A minibinder against an alpha/beta hydrolase: stepwise side-chain swaps and their predicted effects

The target is an alpha/beta hydrolase from Sulfolobus acidocaldarius, and the sequence shown may be one domain of it.
Target sequence: MEEENIKDPILVGHSLGSLIALEYSTKNNIDKLVLIGALYKAPKPDLYEKYVRIALNFGMRGLAEYRRSINQFPRTIERDERIWRDILGVYMENNPIGYKYSVEGLLKARDYSRDLDRIDVPTLIIYGSEDEYVQNATIFSKGLKKSKLSIIEGFGHFINFEAPELLNNELHNFLYSTT
Starting binder, 64 residues: MTEEQRQRRRVARFNASMLRRLGYEVELINFDPDDLSFLVSKDGGPARELDYRELGEHFDSVLQ

Computed backbone of the complex, before any changes:
């Protein structure tokens, strides 16, 4: 039988996308995992159901503006309007109906905190020090067998926009380092 | 001014702005973060004076 040279994927999950990465990683072979601003369970349904209603009534820009008003974006948007513009641009690439279905799916996510030991591959965990979810780092560090934690001081939940070069350096060091 | 006080102003401004987009008439009465109040009406109907919490509850009640 000829052996196939099919490589397992490297998965990267940010925020709610980390729940998708965790679901895949607990069921399938992967090479490495990267979790950025990660959640390990579904977020609070009341808040995300309100987000859906706002998106449906006022569009994705209205949703982004609402989240800004309730301090759900990092302080760095106050210092650099380009960061806000880039985040808003990502919101505008989505549409309210698509967002509604994405939220409905994500709210059905299970709690992965007790399944982390099924992930036996090198995992990089990244949080900004001001991320509202930074306390989740302990859950991941204790539950994952092969984890490395990086907390980047002075940044919030959106490190990919706030500090893309610092994030890229962390990713590069992780992807090309030995376990 | 505290971060909580600034947030109350931002949220109130957002709620008022969105209510105006839905056709409500919203007049700012007091923008003190500890005593926010707005006069709210629609279609020439009776106006109601709403504080911060009541404005937020009204906004939530009119979302589809």
């Amino acid at each position: 039988m000829e052996e196939e040279n099919i490589k397992d994927p490297i998965l990267v999950g940010h925020s709610l996308g980390s729940l998708i990465a965790l679901e895949y990683s607990t069921k399938n072979n992967i090479d490495k995992l990267v979790l950025i601003g990660a959640l390990y369970k579904a977020p609070k349904p009341d808040l995300y159901e309100k987000y859906v209603r706002i998106a449906l009534n006022f569009g994705m820009r209205g949703l982004a503006e609402y989240r800004r008003s309730i301090n759900q974006f990092p302080r760095t948007i106050e210092r650099d309007e380009r960061i806000w513009r880039d985040i808003l641009g990502v919101y505008m690439e989505n549409n309210p109906i698509g967002y509604k279905y994405s939220v409905e799916g994500l709210l059905k996510a299970r709690d992965y905190s007790r399944d982390l030991d099924r992930i036996d591959v090198p995992t990089l965990i990244i949080y900004g020090s001001e991320d509202e979810y930074v306390q989740n780092a302990t859950i991941f560090s204790k539950g994952l067998k092969k984890s490395k934690l990086s907390i980047i001081e002075g940044f919030g939940h959106f490190i990919n926009f706030e500090a893309p070069e610092l994030l890229n350096n962390e990713l590069h060091n992780f992807l090309y380092s030995t376990t | 001014m505290t971060e909580e006080q600034r947030q109350r102003r931002r949220v109130a401004r957002f709620n008022a702005s969105m209510l105006r987009r839905l056709g409500y008439e919203v007049e700012l009465i007091n923008f003190d973060p500890d005593d926010l109040s707005f006069l709210v009406s629609k279609d020439g109907g009776p106006a109601r004076e709403l504080d911060y919490r009541e404005l937020g509850e009204h906004f939530d009640s009119v979302l589809q």
The structures described here are models, and every change in binding is a prediction, not a measurement.

Step 1 applies Q7->H/D60->G to the starting binder. The result is a poorer predicted binder, so the starting design remains the incumbent. Q7 lies on the binder's first helix and packs against the target's I70. D60, on the second helix, forms a salt bridge with the target's K50 and a hydrogen bond to R53 through its backbone. The new model is not placed confidently enough for its contacts to be read. A likely contributor is the loss of charge at position 60, since glycine has no side chain to pair with K50, but the two swaps are not separated.

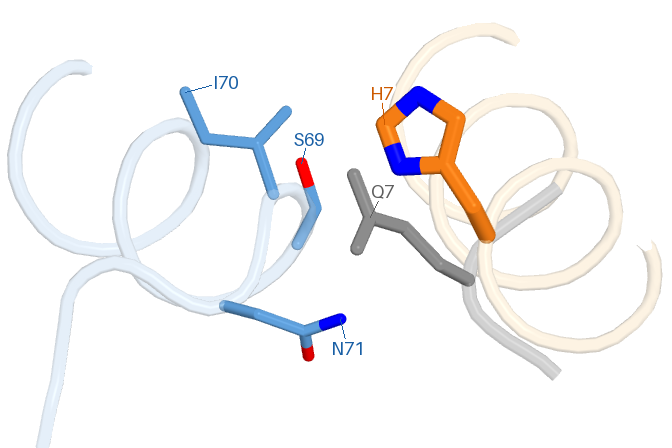
Close-up of Q7->H, with the old side chain in gray, the new one in orange and the target's S69, I70 and N71 in blue. In every panel, a dashed line is a polar contact in that particular model; the description keeps to bonds found in a majority of the models.

Step 2 applies Q7->M/S17->R to the starting binder. Predicted binding is stronger, and both swaps are carried forward in a new incumbent. M7 still packs against the target's I70, now with a nonpolar side chain. S17, on the first helix, has no steady contact with the target, whereas R17 forms a salt bridge with E65. Nearby, the binder's R10 gains a hydrogen bond to the backbone of S69. The new charge pairing and the greasier contact at I70 plausibly both help, though their shares cannot be told apart.

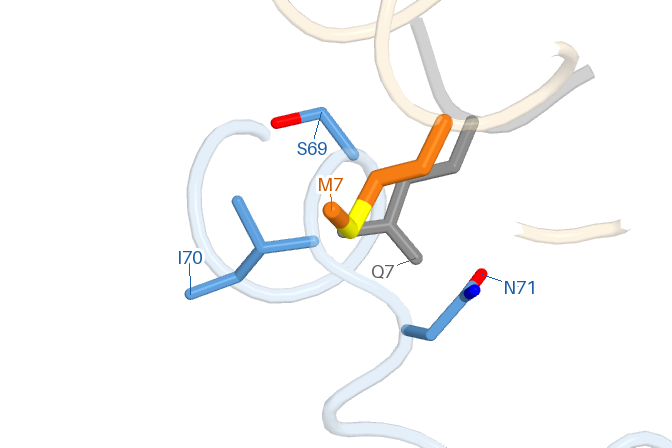
Close-up of Q7->M beside the target's S69, I70 and N71.

Step 3 tries E3->P/R10->K/V11->T, all on the first helix. The triple swap is a far poorer predicted binder, and the incumbent stays. Before the change, E3 hydrogen-bonds to the target's N71, R10 bonds to N71 and to the backbone of S69 while packing on S69, and V11 also packs on S69. Afterwards the binder has no reliable placement, so none of these contacts can be traced. One probable factor is that proline's side chain cannot replace the hydrogen bond from E3, but the model does not single out any of the three.

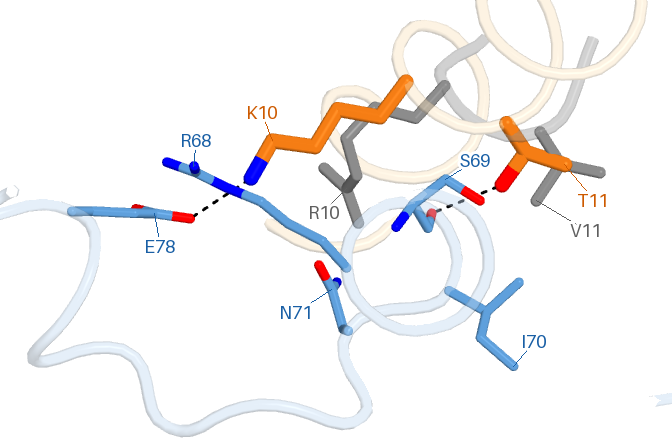
Close-up of R10->K and V11->T, with the target's R68, S69, I70, N71 and E78.

Step 4 tries E3->T/L22->I. Predicted binding is about the same, and the incumbent is kept. T3 makes only a marginal contact with the target's N71, where E3 had a hydrogen bond. I22, near the end of the first helix, packs on F58 just as L22 does. Elsewhere, the binder's L63 picks up a contact with I54, while R10 loses its bond to the backbone of S69. Leucine and isoleucine are equally nonpolar and alike in size, which probably explains why F58 accepts either.

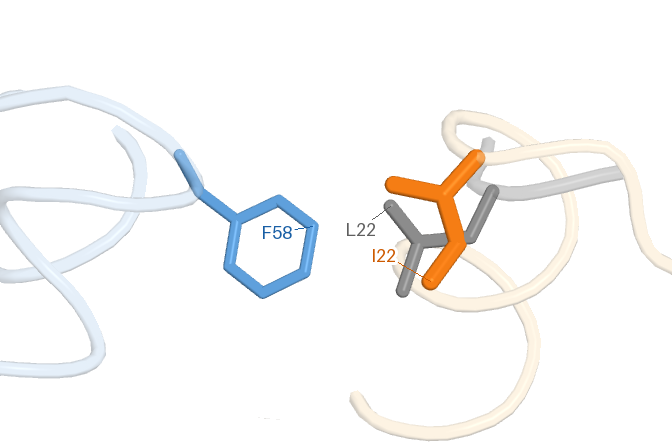
Close-up of L22->I beside the target's F58.

Step 5 tries E3->R/F14->P/M18->L, again on the first helix. Predicted binding is far weaker, and the incumbent stands. F14 packs on the target's E65 and Y66, M18 packs on F58, and E3 hydrogen-bonds to N71. No dependable pose remains in which to follow them. The loss of the aromatic ring at position 14 is a reasonable suspect, because proline offers much less surface to E65 and Y66. The swaps at 3 and 18 may contribute too.

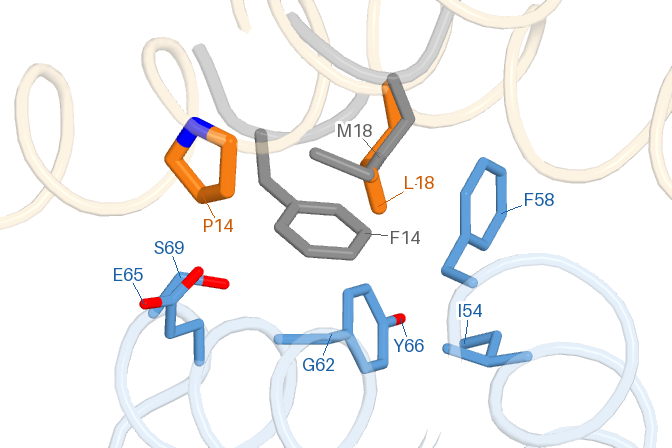
Close-up of F14->P and M18->L, with the target's I54, F58, G62, E65, Y66 and S69.

Step 6 tries R10->V/Q64->N. This pair is a far poorer predicted binder, and the incumbent is retained. R10 hydrogen-bonds to the target's N71 and to the backbone of S69, and also packs on S69. Q64, in the loop at the binder's C-terminal end, only grazes R53 and N57. The contacts of V10 and N64 cannot be assigned with confidence. Valine's side chain cannot form hydrogen bonds, so the loss of R10's polar contacts probably matters, although Q64->N is not ruled out.

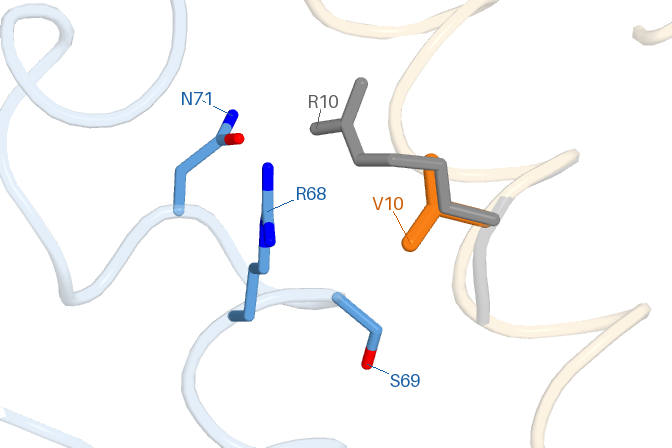
Close-up of R10->V, laid onto the earlier design's pose, with the target's R68, S69 and N71.

Step 7 tries F14->Y/L63->I. The pair is a better predicted binder and becomes the incumbent, with both swaps carried forward. Y14 keeps the packing of F14 on the target's E65 and Y66, and its side chain adds a hydrogen bond to the backbone of G62. On the second helix, I63 holds the same contacts as L63 with R53, N57 and F58, and its backbone gains a hydrogen bond to N57. Tyrosine plausibly suits this spot because it keeps the aromatic ring and adds a polar group, but the step does not isolate it from I63.

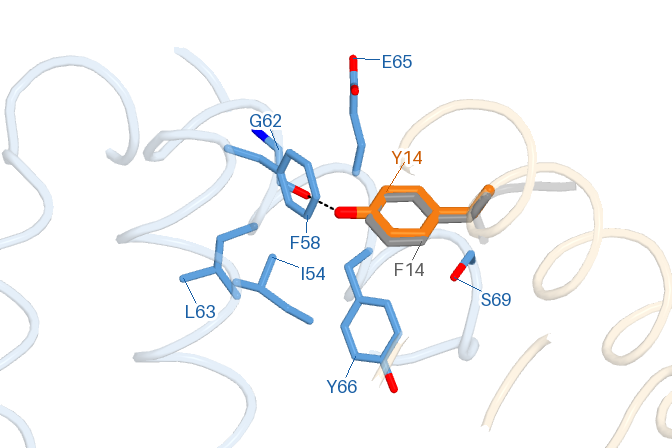
Close-up of F14->Y, with the target's I54, F58, G62, L63, E65, Y66 and S69.

Step 8 tries L28->Q/G56->E/S61->A. Predicted binding is stronger, and all three swaps enter the new incumbent. L28 lies on the binder's first strand, while G56 and S61 are on the second helix, and none of them has a steady contact with the target. Of the replacements, only E56 gains one, a salt bridge with K50, the lysine already paired with D60. That extra negative charge is the likeliest source of the gain, though Q28 and A61 could also play a part.

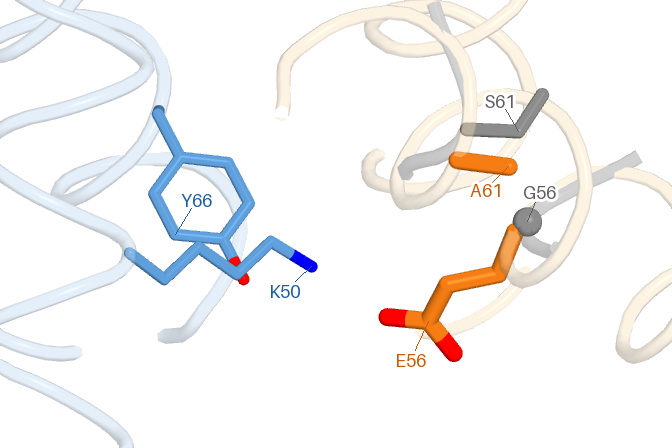
Close-up of G56->E and S61->A, with the target's K50 and Y66.

Step 9 tries R10->K/N15->E/S37->A. Predicted binding barely moves, and the incumbent is kept. K10 retains the packing on the target's S69 and the hydrogen bond to N71, but gives up the bond to the backbone of S69. Positions 15, on the first helix, and 37, on the second strand, are without steady target contacts before and after. Lysine keeps the positive charge and can still hydrogen-bond, which may be why the change costs so little.

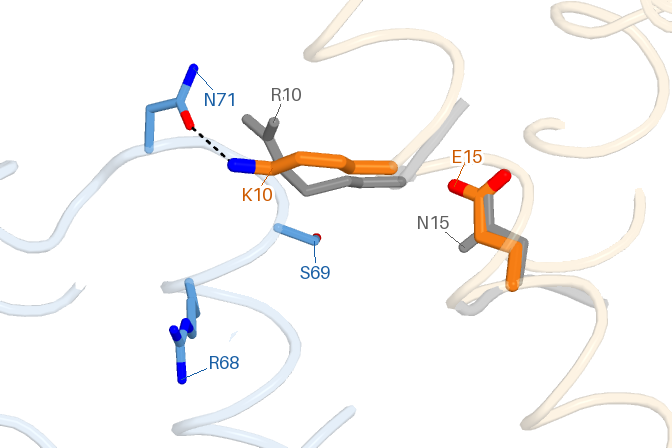
Close-up of R10->K and N15->E, with the target's R68, S69 and N71.

Step 10 tries E4->A/R10->K/R21->L, all on the first helix. The result is a poorer predicted binder, and the incumbent stays. K10 again keeps S69 and N71 but loses the bond to the backbone of S69. Neither position 4 nor position 21 touches the target steadily in either model. The same R10->K contact change accompanies nearly level binding in step 9, so it does not readily account for this drop, and the contacts offer no other explanation.

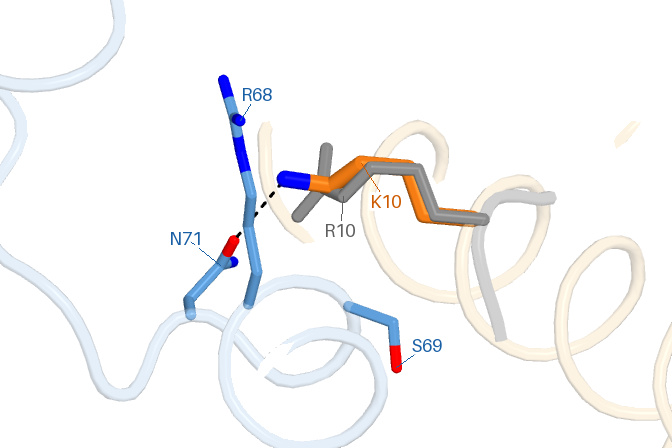
Close-up of R10->K, with the target's R68, S69 and N71.

Step 11 tries V11->I/Q64->E. Predicted binding is weaker, and the incumbent holds. V11 packs on the target's S69, while the larger I11 packs on I70 instead. At position 64, glutamate brushes R53 as lightly as glutamine does. The extra bulk at position 11 may disturb a close fit beside S69, but that is a tentative reading of a small shift in contacts, and the two swaps come together.

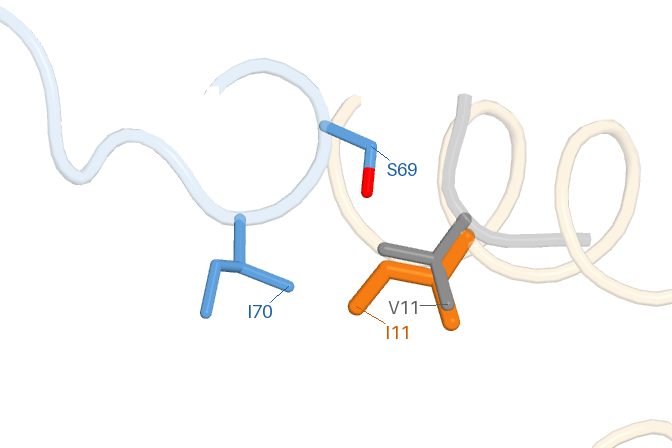
Close-up of V11->I, with the target's S69 and I70.

Step 12 tries E4->A/F31->A/D51->N/V62->A. The set is a better predicted binder, and all four swaps are carried forward in a new incumbent. E4 is on the first helix, F31 in a loop, D51 on the third strand and V62 on the second helix. None has a steady contact with the target, and neither do the residues that replace them. The contacts therefore do not explain the gain, and it cannot be assigned to any one of the four.

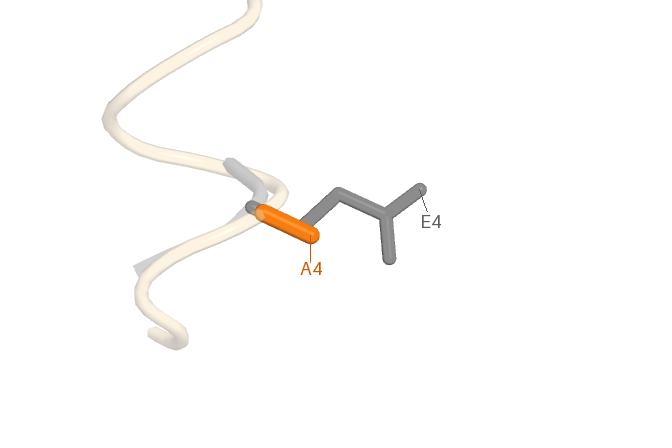
Close-up of E4->A, where no target residue is close enough to be drawn.

Step 13 tries M7->R/D60->T. This is a far poorer predicted binder, and the incumbent remains. R7 still packs on the target's I70, but it puts a charged side chain where M7 is nonpolar. T60 keeps a hydrogen bond to K50 in place of D60's salt bridge. Threonine carries no charge, so the weaker pairing with K50 is a probable part of the loss, with the swap at position 7 a possible second part.

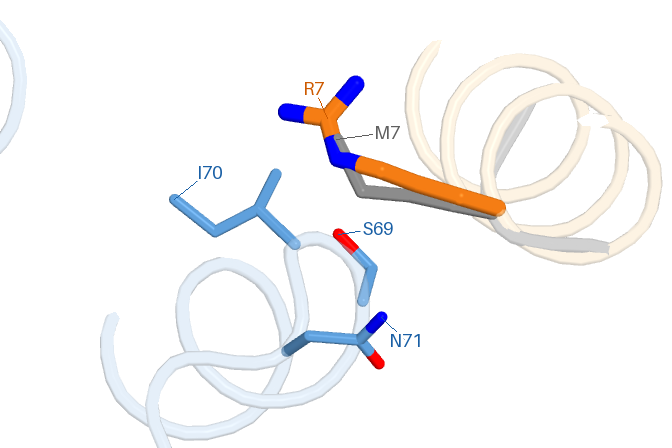
Close-up of M7->R, with the target's S69, I70 and N71.

Step 14 tries R10->K/N15->E. Predicted binding is essentially unchanged, and the incumbent stays. K10 packs on the target's S69 and hydrogen-bonds to N71, again without the bond to the backbone of S69, and E15 has no more steady contact than N15. The retained positive charge again seems to be enough at position 10.

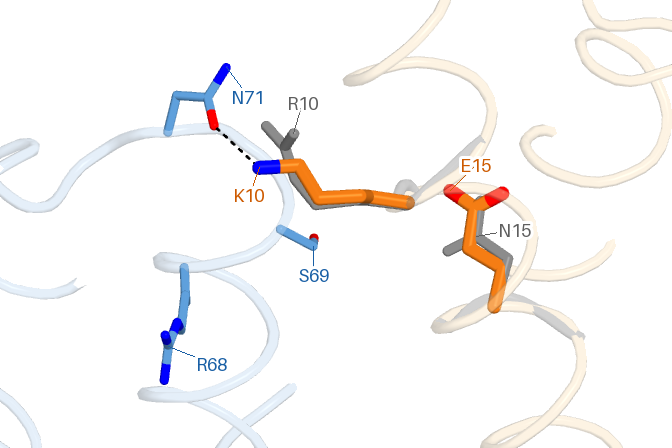
Close-up of R10->K and N15->E, with the target's R68, S69 and N71.

Step 15 tries R9->V/D35->N. The two designs are about equal in predicted binding, and the incumbent is kept. R9 is on the first helix and D35 in a loop, and neither they nor their replacements touch the target steadily. With no contact made or lost, a level result is unsurprising.

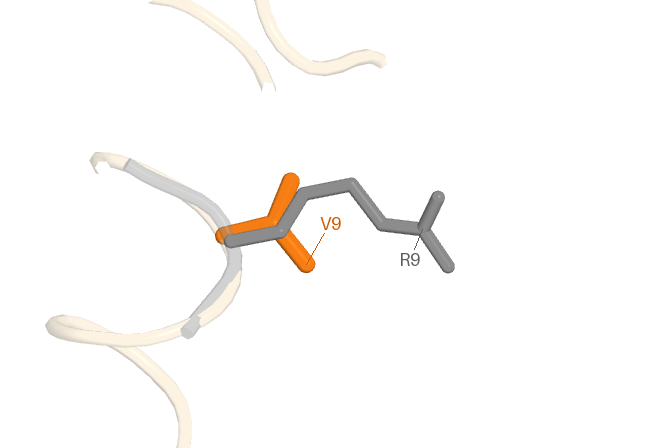
Close-up of R9->V, where no target residue is close enough to be drawn.

Step 16 tries R10->K/A12->S/N15->E. Predicted binding stays about level, and the incumbent is not replaced. K10 behaves as before, holding the target's S69 and N71 but not the bond to the backbone of S69. S12 and E15 have no steady contact, like the residues they replace. M7 also comes to pack on N71, with no clear benefit.

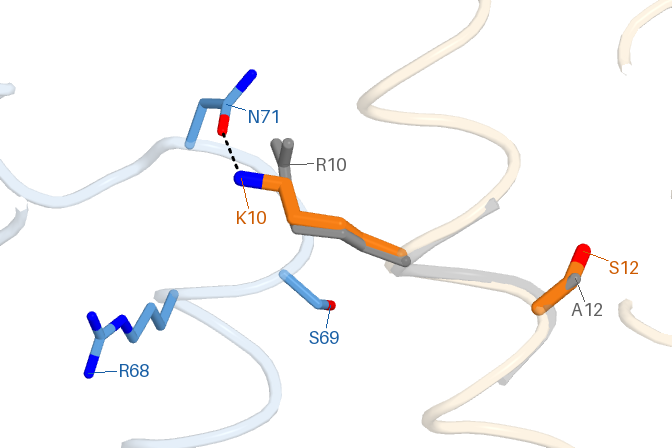
Close-up of R10->K and A12->S, with the target's R68, S69 and N71.

The best design overall is the incumbent set at step 12, a far better predicted binder than the starting design. It carries E4->A/Q7->M/F14->Y/S17->R/L28->Q/F31->A/D51->N/G56->E/S61->A/V62->A/L63->I.
Best design: MTEAQRMRRRVARYNARMLRRLGYEVEQINADPDDLSFLVSKDGGPARELNYRELEEHFDAAIQ

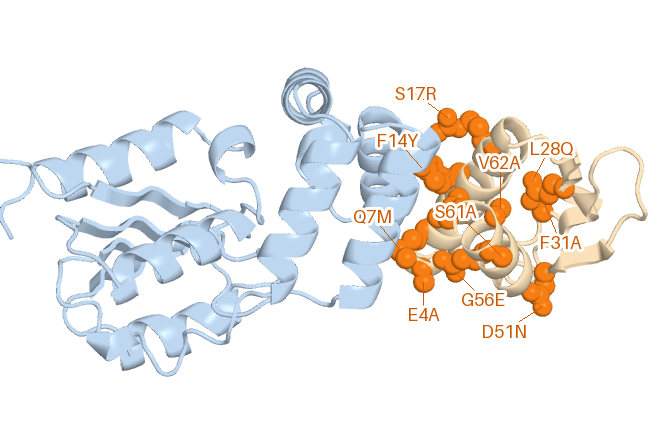
The whole complex, with the target in pale blue, the binder in pale orange and the side chains that differ from the start shown as orange spheres.

What this target wants, as far as the predictions show, is a two-helix face that matches its charges around a greasy center. At that center is F58, met by M18, L22, F59 and I63 of the binder. Nonpolar side chains are favored here: leucine or isoleucine serves at 22, and isoleucine at 63 belongs to a favorable pair. F59 is never varied, and M18->L appears only within a far weaker triple.

Charge matters around it. K50 favors acids, with D60 and E56 both paired to it, and both designs that replace D60 are predicted to be weaker, though each also changes position 7. E65 is matched by the positive R17. Position 10 needs a side chain that can hydrogen-bond near S69 and N71: arginine and lysine look nearly interchangeable, while valine appears in a far weaker pair.

Position 14 favors an aromatic residue, with tyrosine reaching both Y66 and the backbone of G62. Position 7 favors nonpolar methionine against I70, and position 11 is best left as valine, although the evidence at both comes from combined swaps. The predictions advise against proline at 14, against losing the acid at 60, and against assuming that positions without target contacts are neutral, since step 12 improves predicted binding through such positions alone.